The target is an acyl carrier protein from Bacteroides, and the binder is a nanobody. The site is largely helical, with a hydrophobic patch bordered by acidic side chains.

Target sequence: MITNEEIMDVMRAVLKTDVDESTSQNNCEKWDSMNHLNLVIELEDTFEVEFEPNEISLMKSFSDIKNIIANKLQ

Starting nanobody: EVQLVESGGGLVKPGGSLRLSCAASGFTISTSYMFWFRQAPGKEREFVSAINKRGNTGYADSVKGRFTISRDNAKNSLYLQMNSLRAEDTAVYYCVTYTKIGGLNYVYWGQGTLVTVSS

A model of the two together, with the target as the first chain:
Amino acid sequence: MITNEEIMDVMRAVLKTDVDESTSQNNCEKWDSMNHLNLVIELEDTFEVEFEPNEISLMKSFSDIKNIIANKLQ
Amino acid sequence: EVQLVESGGGLVKPGGSLRLSCAASGFTISTSYMFWFRQAPGKEREFVSAINKRGNTGYADSVKGRFTISRDNAKNSLYLQMNSLRAEDTAVYYCVTYTKIGGLNYVYWGQGTLVTVSS
Repeated sequence: MITNEEIMDVMRAVLKTDVDESTSQNNCEKWDSMNHLNLVIELEDTFEVEFEPNEISLMKSFSDIKNIIANKLQ
Repeated sequence: EVQLVESGGGLVKPGGSLRLSCAASGFTISTSYMFWFRQAPGKEREFVSAINKRGNTGYADSVKGRFTISRDNAKNSLYLQMNSLRAEDTAVYYCVTYTKIGGLNYVYWGQGTLVTVSS
């Protein structure tokens, strides 16, 4: 079982800023392309998933990350 | 020692094509997650394309349908075929991979190759 707070803790660690459930690339300046790749890596390692290339391009918010991870764990 | 060396950049007119190459050494690309990123003048680096260990591919919306990522496992090389080039594709293009060594993740970037799309 993966909680919202567990996902956001990974985001906080990678982005080095506060994160909440409304956080997205549009409202988080720290979520640049370098940190996007770092976030993908850390999410894969923490939650033991492998993101497909198209999923990486769709991850633009906390909500996107949550939905993609939920779909992969079905 | 992991190395990524990009080549194939140059000056091209809008509507033209280029093929970028990335020669990899120190690891095997067939078992690696490989990426192309680019950085346009005055902008942050952005994702362009990826190919995973199983050969599945993905593209940024801005390049989908125009760019094709591929690899040649025998030559240990990654490629980006770029068609229908536009001025906004002008950027330095980077070959990127990451790997896990001793439980730690390491990200490797090439030096980049410049693509200029101009009349």

Residues are numbered sequentially along each chain, not by an antibody scheme. The target's patch includes Met34, Leu37, Val40, Ile41 and Pro53, and its acidic border includes Glu44, Asp45, Glu50 and Glu52. All structures and binding effects are computed, and none was measured experimentally.

## Mutant 1

With Met34Thr+Asn52Asp+Asn56Arg in place, the nanobody is predicted to bind about as well as the starting design, which remains the running best. In CDR2, both asparagines give up hydrogen bonds to target Glu52, and Arg56 forms a salt bridge to it instead. Binder Lys53 also pairs with target Glu50, so gains and losses may cancel. Binder position 34 makes no stable contact in either form.

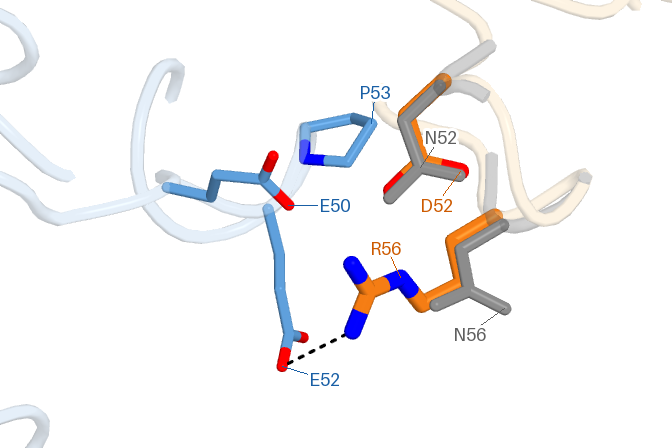
Asn52Asp+Asn56Arg near target Glu50, Glu52 and Pro53, with old side chains gray, new ones orange and target residues blue. Here and below, any dashes link polar atoms that lie close in one sampled model; some don't hold up in repeat predictions, and the text doesn't count them.

## Mutant 2

If the binder undergoes Asn105Asp, its complex is expected to form about as readily, and the substitution is not kept. This CDR3 position still rests against target Ile41. The new carboxylate sits near target Glu42 and Asp45, apparently at little net cost.

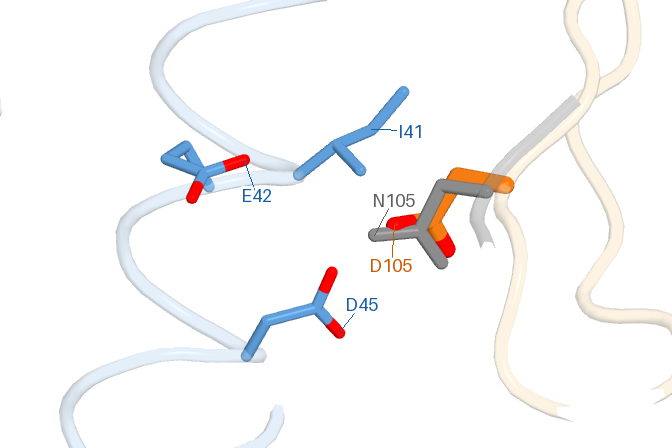
Asn105Asp beside target Ile41, Glu42 and Asp45.

## Mutant 3

The Tyr33Val+Gly58Gln+Val107Trp mutant should, by prediction, bind far less tightly than the running best. Originally, binder Tyr33 hydrogen-bonds to the backbone of target Phe51 and covers Pro53 and Ile56. Binder Gly58 grazes target Pro53 and Asn54, and Val107 meets target Leu37. The mutant cannot be placed reliably on the target, so its contacts offer no explanation.

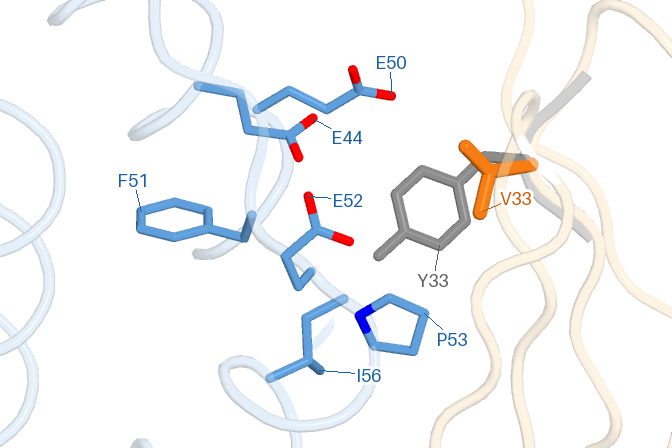
Tyr33Val laid onto the earlier pose, with target Glu44, Glu50 through Pro53, and Ile56.

## Mutant 4

For Tyr33Ala+Ala50Arg, modelled binding is far looser than in the running best. Both original side chains touch target Pro53, and no dependable pose emerges for the mutant. Removing a ring while forcing a long, charged side chain into alanine's space may spoil the fit around that proline.

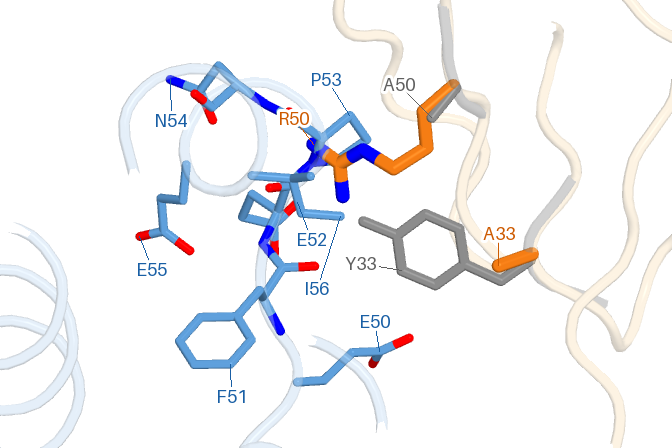
Tyr33Ala+Ala50Arg laid onto the earlier pose, with target Glu50 through Ile56.

## Mutant 5

With Ser32Tyr+Asn56Arg+Tyr98Trp in place, predicted binding improves, and this mutant becomes the running best. In CDR1, Tyr32 hydrogen-bonds to target Glu44 and lies against Glu44 and Glu50, where serine had no lasting contact. In CDR3, Trp98 gives up tyrosine's hydrogen bond to target Glu44 but extends its packing from Ile41 to Val40 and Glu44. Arg56 again pairs with target Glu52, which loses its hydrogen bond from binder Asn52. Broader aromatic coverage plausibly helps, although no substitution is isolated here.

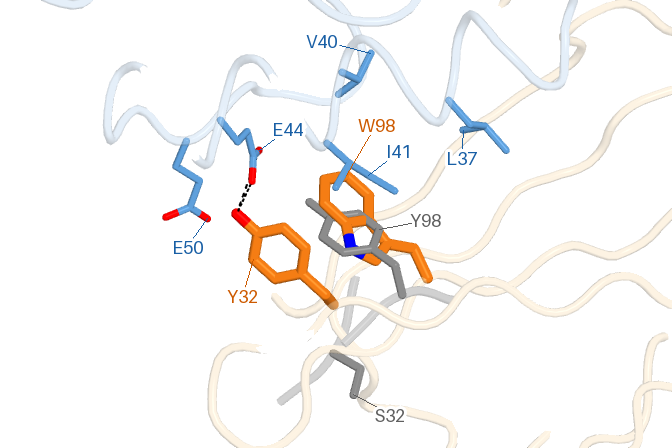
Ser32Tyr+Tyr98Trp with target Leu37, Val40, Ile41, Glu44 and Glu50.

## Mutant 6

If the binder undergoes Tyr32Ile+Lys100Arg+Ile101Leu, its complex is predicted to form far less readily. Ile32 loses the tyrosine's contacts, and Arg100 pairs only with target Asp45, whereas lysine also reached Glu44. Position 101 stays out of steady contact. Binder Tyr33 gains a hydrogen bond to target Glu44 but leaves Pro53, and Trp98 leaves target Val40 and Glu44, suggesting a wider disturbance.

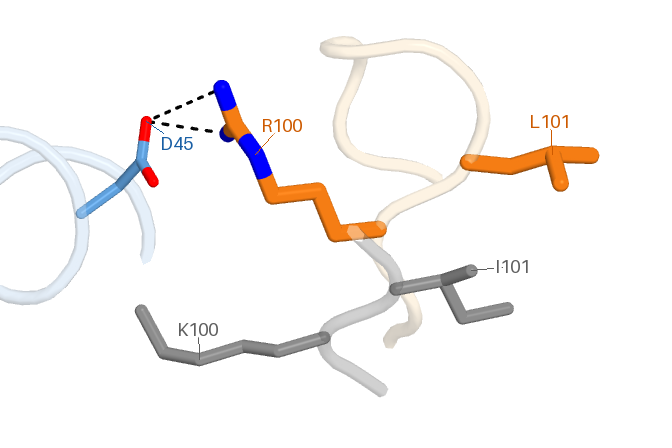
Lys100Arg+Ile101Leu near target Asp45, with the old binder laid onto the new pose.

## Mutant 7

The Ile51Glu mutant is expected to bind far less tightly than the running best. This CDR2 isoleucine only brushes target Pro53, and glutamate makes no stable contact, yet binder Tyr32 loses its hold on target Glu44. Position 51 usually faces a nanobody's core, so a charge there may unsettle the binding loops.

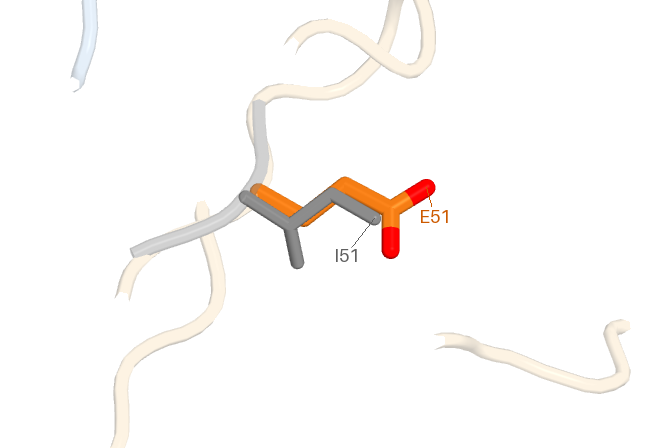
Ile51Glu, with no target residue close enough to draw.

## Mutant 8

For Tyr33Trp+Phe35Met+Trp98Arg, computed binding is looser than in the running best. Trp33 spreads over target Phe51, Glu52, Pro53 and Ile56 without the backbone hydrogen bond, and Met35 keeps the contact with target Leu37. Arg98 forms a salt bridge with target Glu44 but no longer covers Val40, while binder Tyr32 disengages from that glutamate. The new charge pair seems not to repay these losses.

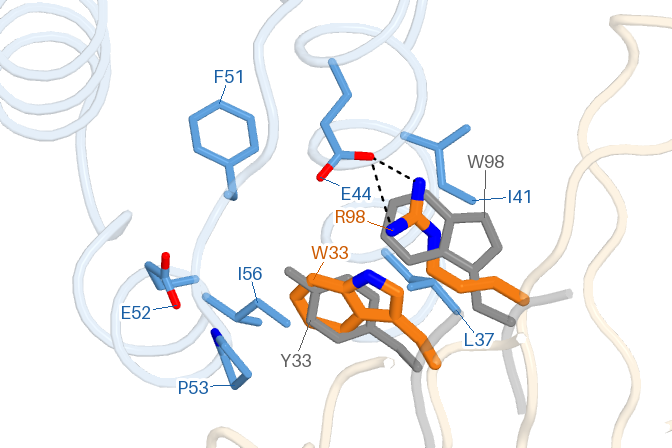
Tyr33Trp+Trp98Arg with target Leu37, Ile41, Glu44, Phe51 through Pro53, and Ile56.

## Mutant 9

With Tyr32His+Ala50Val+Asn105Val in place, the nanobody is predicted to bind worse. His32 retains none of the tyrosine's contacts, and Val105 stays on target Ile41 but cannot hydrogen-bond to Asp45. Binder Trp98 also slips off target Val40. Fuller contact between Val50 and target Pro53, and a shift of binder Tyr33 onto target Glu44, apparently do not compensate.

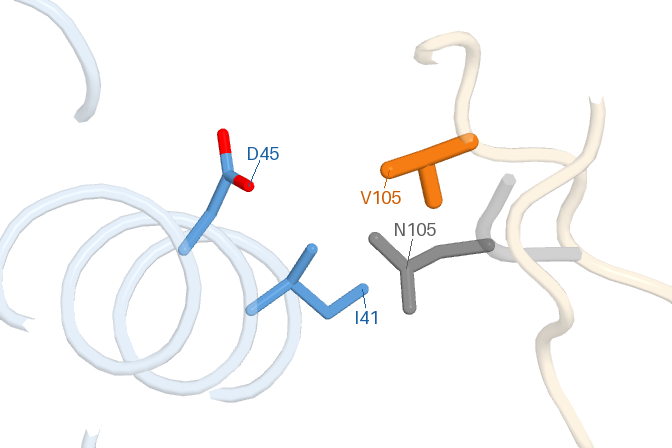
Asn105Val beside target Ile41 and Asp45.

## Mutant 10

If the binder undergoes Ile29Ser, its complex is predicted to form more readily, and the substitution is carried forward. Neither side chain touches the target consistently, so the contacts do not explain the gain. An indirect effect on the shape of CDR1 is possible.

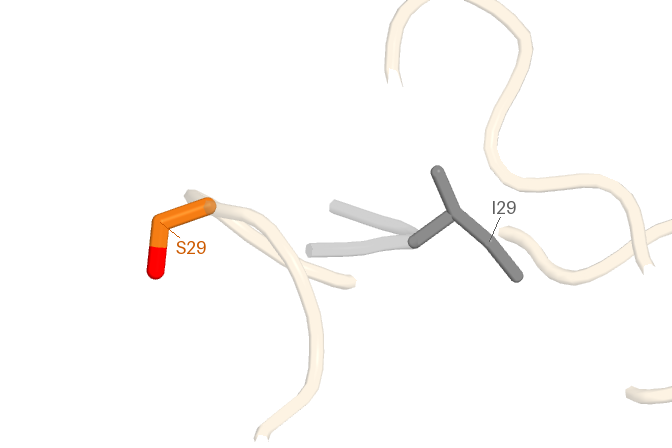
Ile29Ser, with the old binder laid onto the new pose and no target residue near enough to draw.

## Mutant 11

The Val107Ile mutant should, as modelled, bind about as well as the running best, which keeps valine. The longer CDR3 side chain touches target Ile41 instead of Leu37, seemingly an even exchange of hydrophobic contacts.

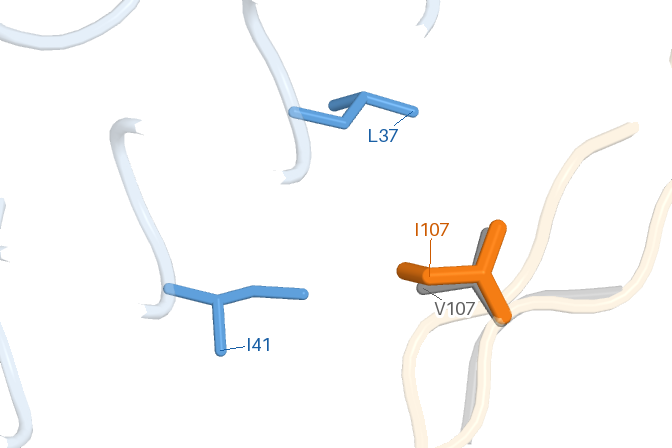
Val107Ile with target Leu37 and Ile41.

## Mutant 12

For Tyr32Val+Tyr33Lys+Trp98Tyr, predicted binding is looser than in the running best. Lys33 keeps the backbone hydrogen bond to target Phe51 and adds salt bridges to Glu44 and Glu50. However, Val32 loses contact, and Tyr98 leaves target Val40 while gaining Leu37 and a hydrogen bond to Glu44. Again, extra charge pairing appears a poor replacement for the aromatic contacts lost.

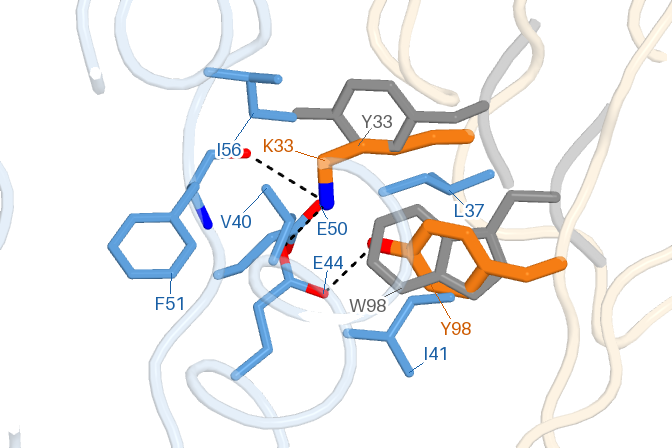
Tyr33Lys+Trp98Tyr with target Leu37, Val40, Ile41, Glu44, Glu50, Phe51 and Ile56.

## Mutant 13

With Tyr32Glu+Trp98Pro+Asn105Leu in place, the nanobody is expected to bind far worse. Glu32 loses the hydrogen bond to target Glu44 and brings a negative charge near Glu50. Pro98 and Leu105 each retain only target Ile41, and binder Lys100 loses its salt bridge to target Glu44. Repulsion, reduced packing and proline's backbone constraint may all contribute.

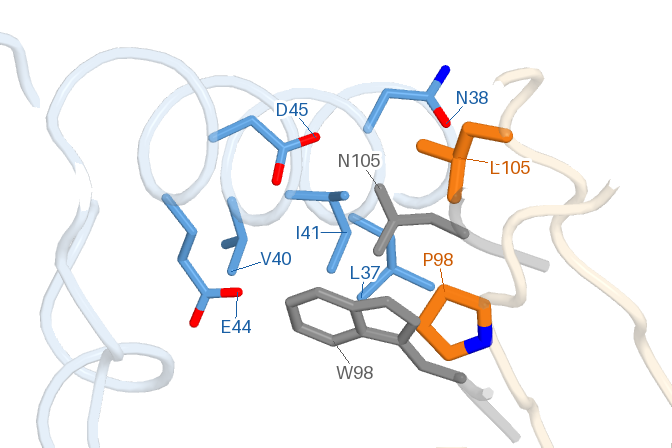
Trp98Pro+Asn105Leu with target Leu37, Asn38, Val40, Ile41, Glu44 and Asp45.

## Mutant 14

If the binder undergoes Tyr33Leu+Asn52Asp, its complex is computed to form more readily, making this the running best. Leu33 keeps target Pro53 but gives up Ile56 and the hydrogen bond to Phe51, so those contacts appear dispensable. Asp52 touches target Pro53 as asparagine did. Binder Tyr32 and Arg56 gain packing against target Glu50 and Glu52, respectively, suggesting a closer fit that cannot be assigned to either substitution alone.

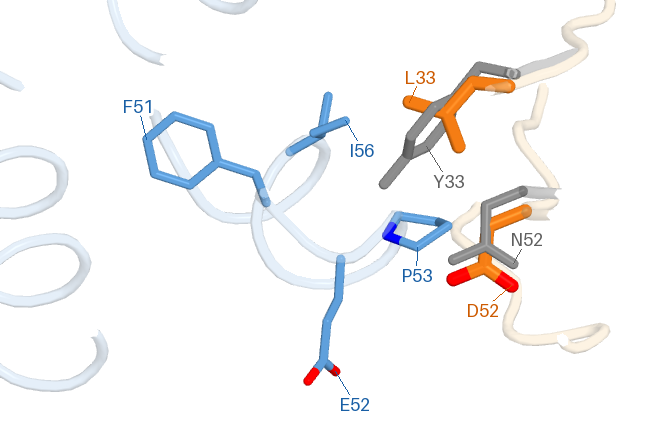
Tyr33Leu+Asn52Asp with target Phe51, Glu52, Pro53 and Ile56.

## Mutant 15

The Trp98Tyr mutant is predicted to bind far less tightly than the running best. Tyrosine retains target Ile41 and hydrogen-bonds to Glu44, but loses the indole's packing against Val40 and Glu44. This lone substitution suggests that broad ring coverage matters more here than the hydrogen bond.

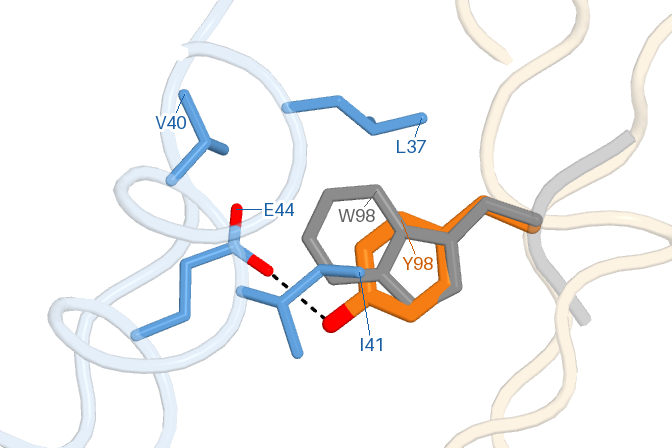
Trp98Tyr with target Leu37, Val40, Ile41 and Glu44.

## Mutant 16

For Asp52Leu+Trp98Phe+Lys100Ser, modelled binding is far looser than in the running best. The substitutions alter a neighbour of target Pro53, shrink the ring over Val40 and Ile41, and remove the charge paired with target Glu44. Without a trustworthy pose for the mutant, the cause remains uncertain.

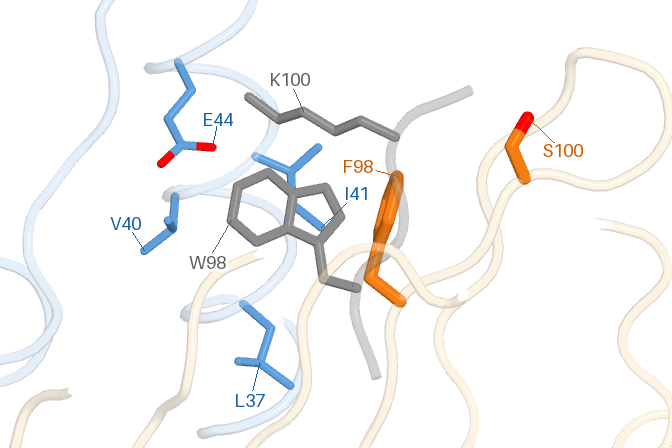
Trp98Phe+Lys100Ser with target Leu37, Val40, Ile41 and Glu44.

## Final design

The best design is mutant 14, which carries Ile29Ser+Ser32Tyr+Tyr33Leu+Asn52Asp+Asn56Arg+Tyr98Trp. It is predicted to bind far better than the starting nanobody, with a confidently modelled interface.

Final nanobody: EVQLVESGGGLVKPGGSLRLSCAASGFTSSTYLMFWFRQAPGKEREFVSAIDKRGRTGYADSVKGRFTISRDNAKNSLYLQMNSLRAEDTAVYYCVTWTKIGGLNYVYWGQGTLVTVSS

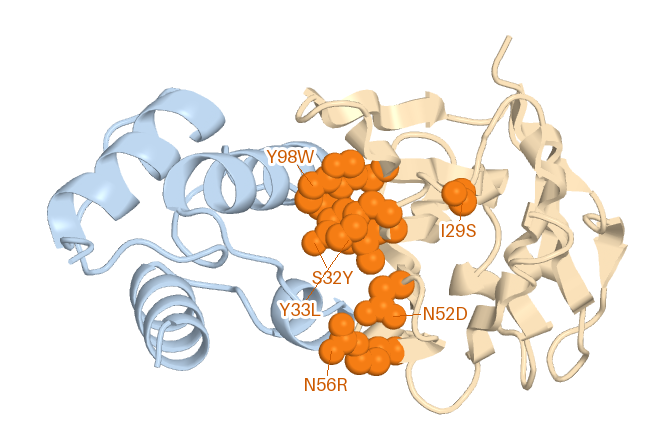
The final complex, with the target pale blue, the binder pale orange and side chains that differ from the start as orange spheres.

The predictions favor a large aromatic at binder position 98, where tryptophan covers target Val40, Ile41 and Glu44. They also favor Tyr32, hydrogen-bonded to target Glu44: every mutant that loses this bond fares worse, although position 32 is never changed alone. Binder Arg56 and Lys100 supply positive charges for target Glu52 and Glu44, and Asn105 offers a hydrogen bond to target Asp45. Binder Leu33 and Asp52 are favored as a pair beside target Pro53, while Phe35, Phe37 and Trp109 provide aromatic cover for target Leu37 and Met34. Away from the interface, serine is preferred to isoleucine at binder position 29.

The predictions argue against a smaller ring at binder position 98, glutamate at position 51, and trading aromatic packing for additional salt bridges, even on this acidic surface.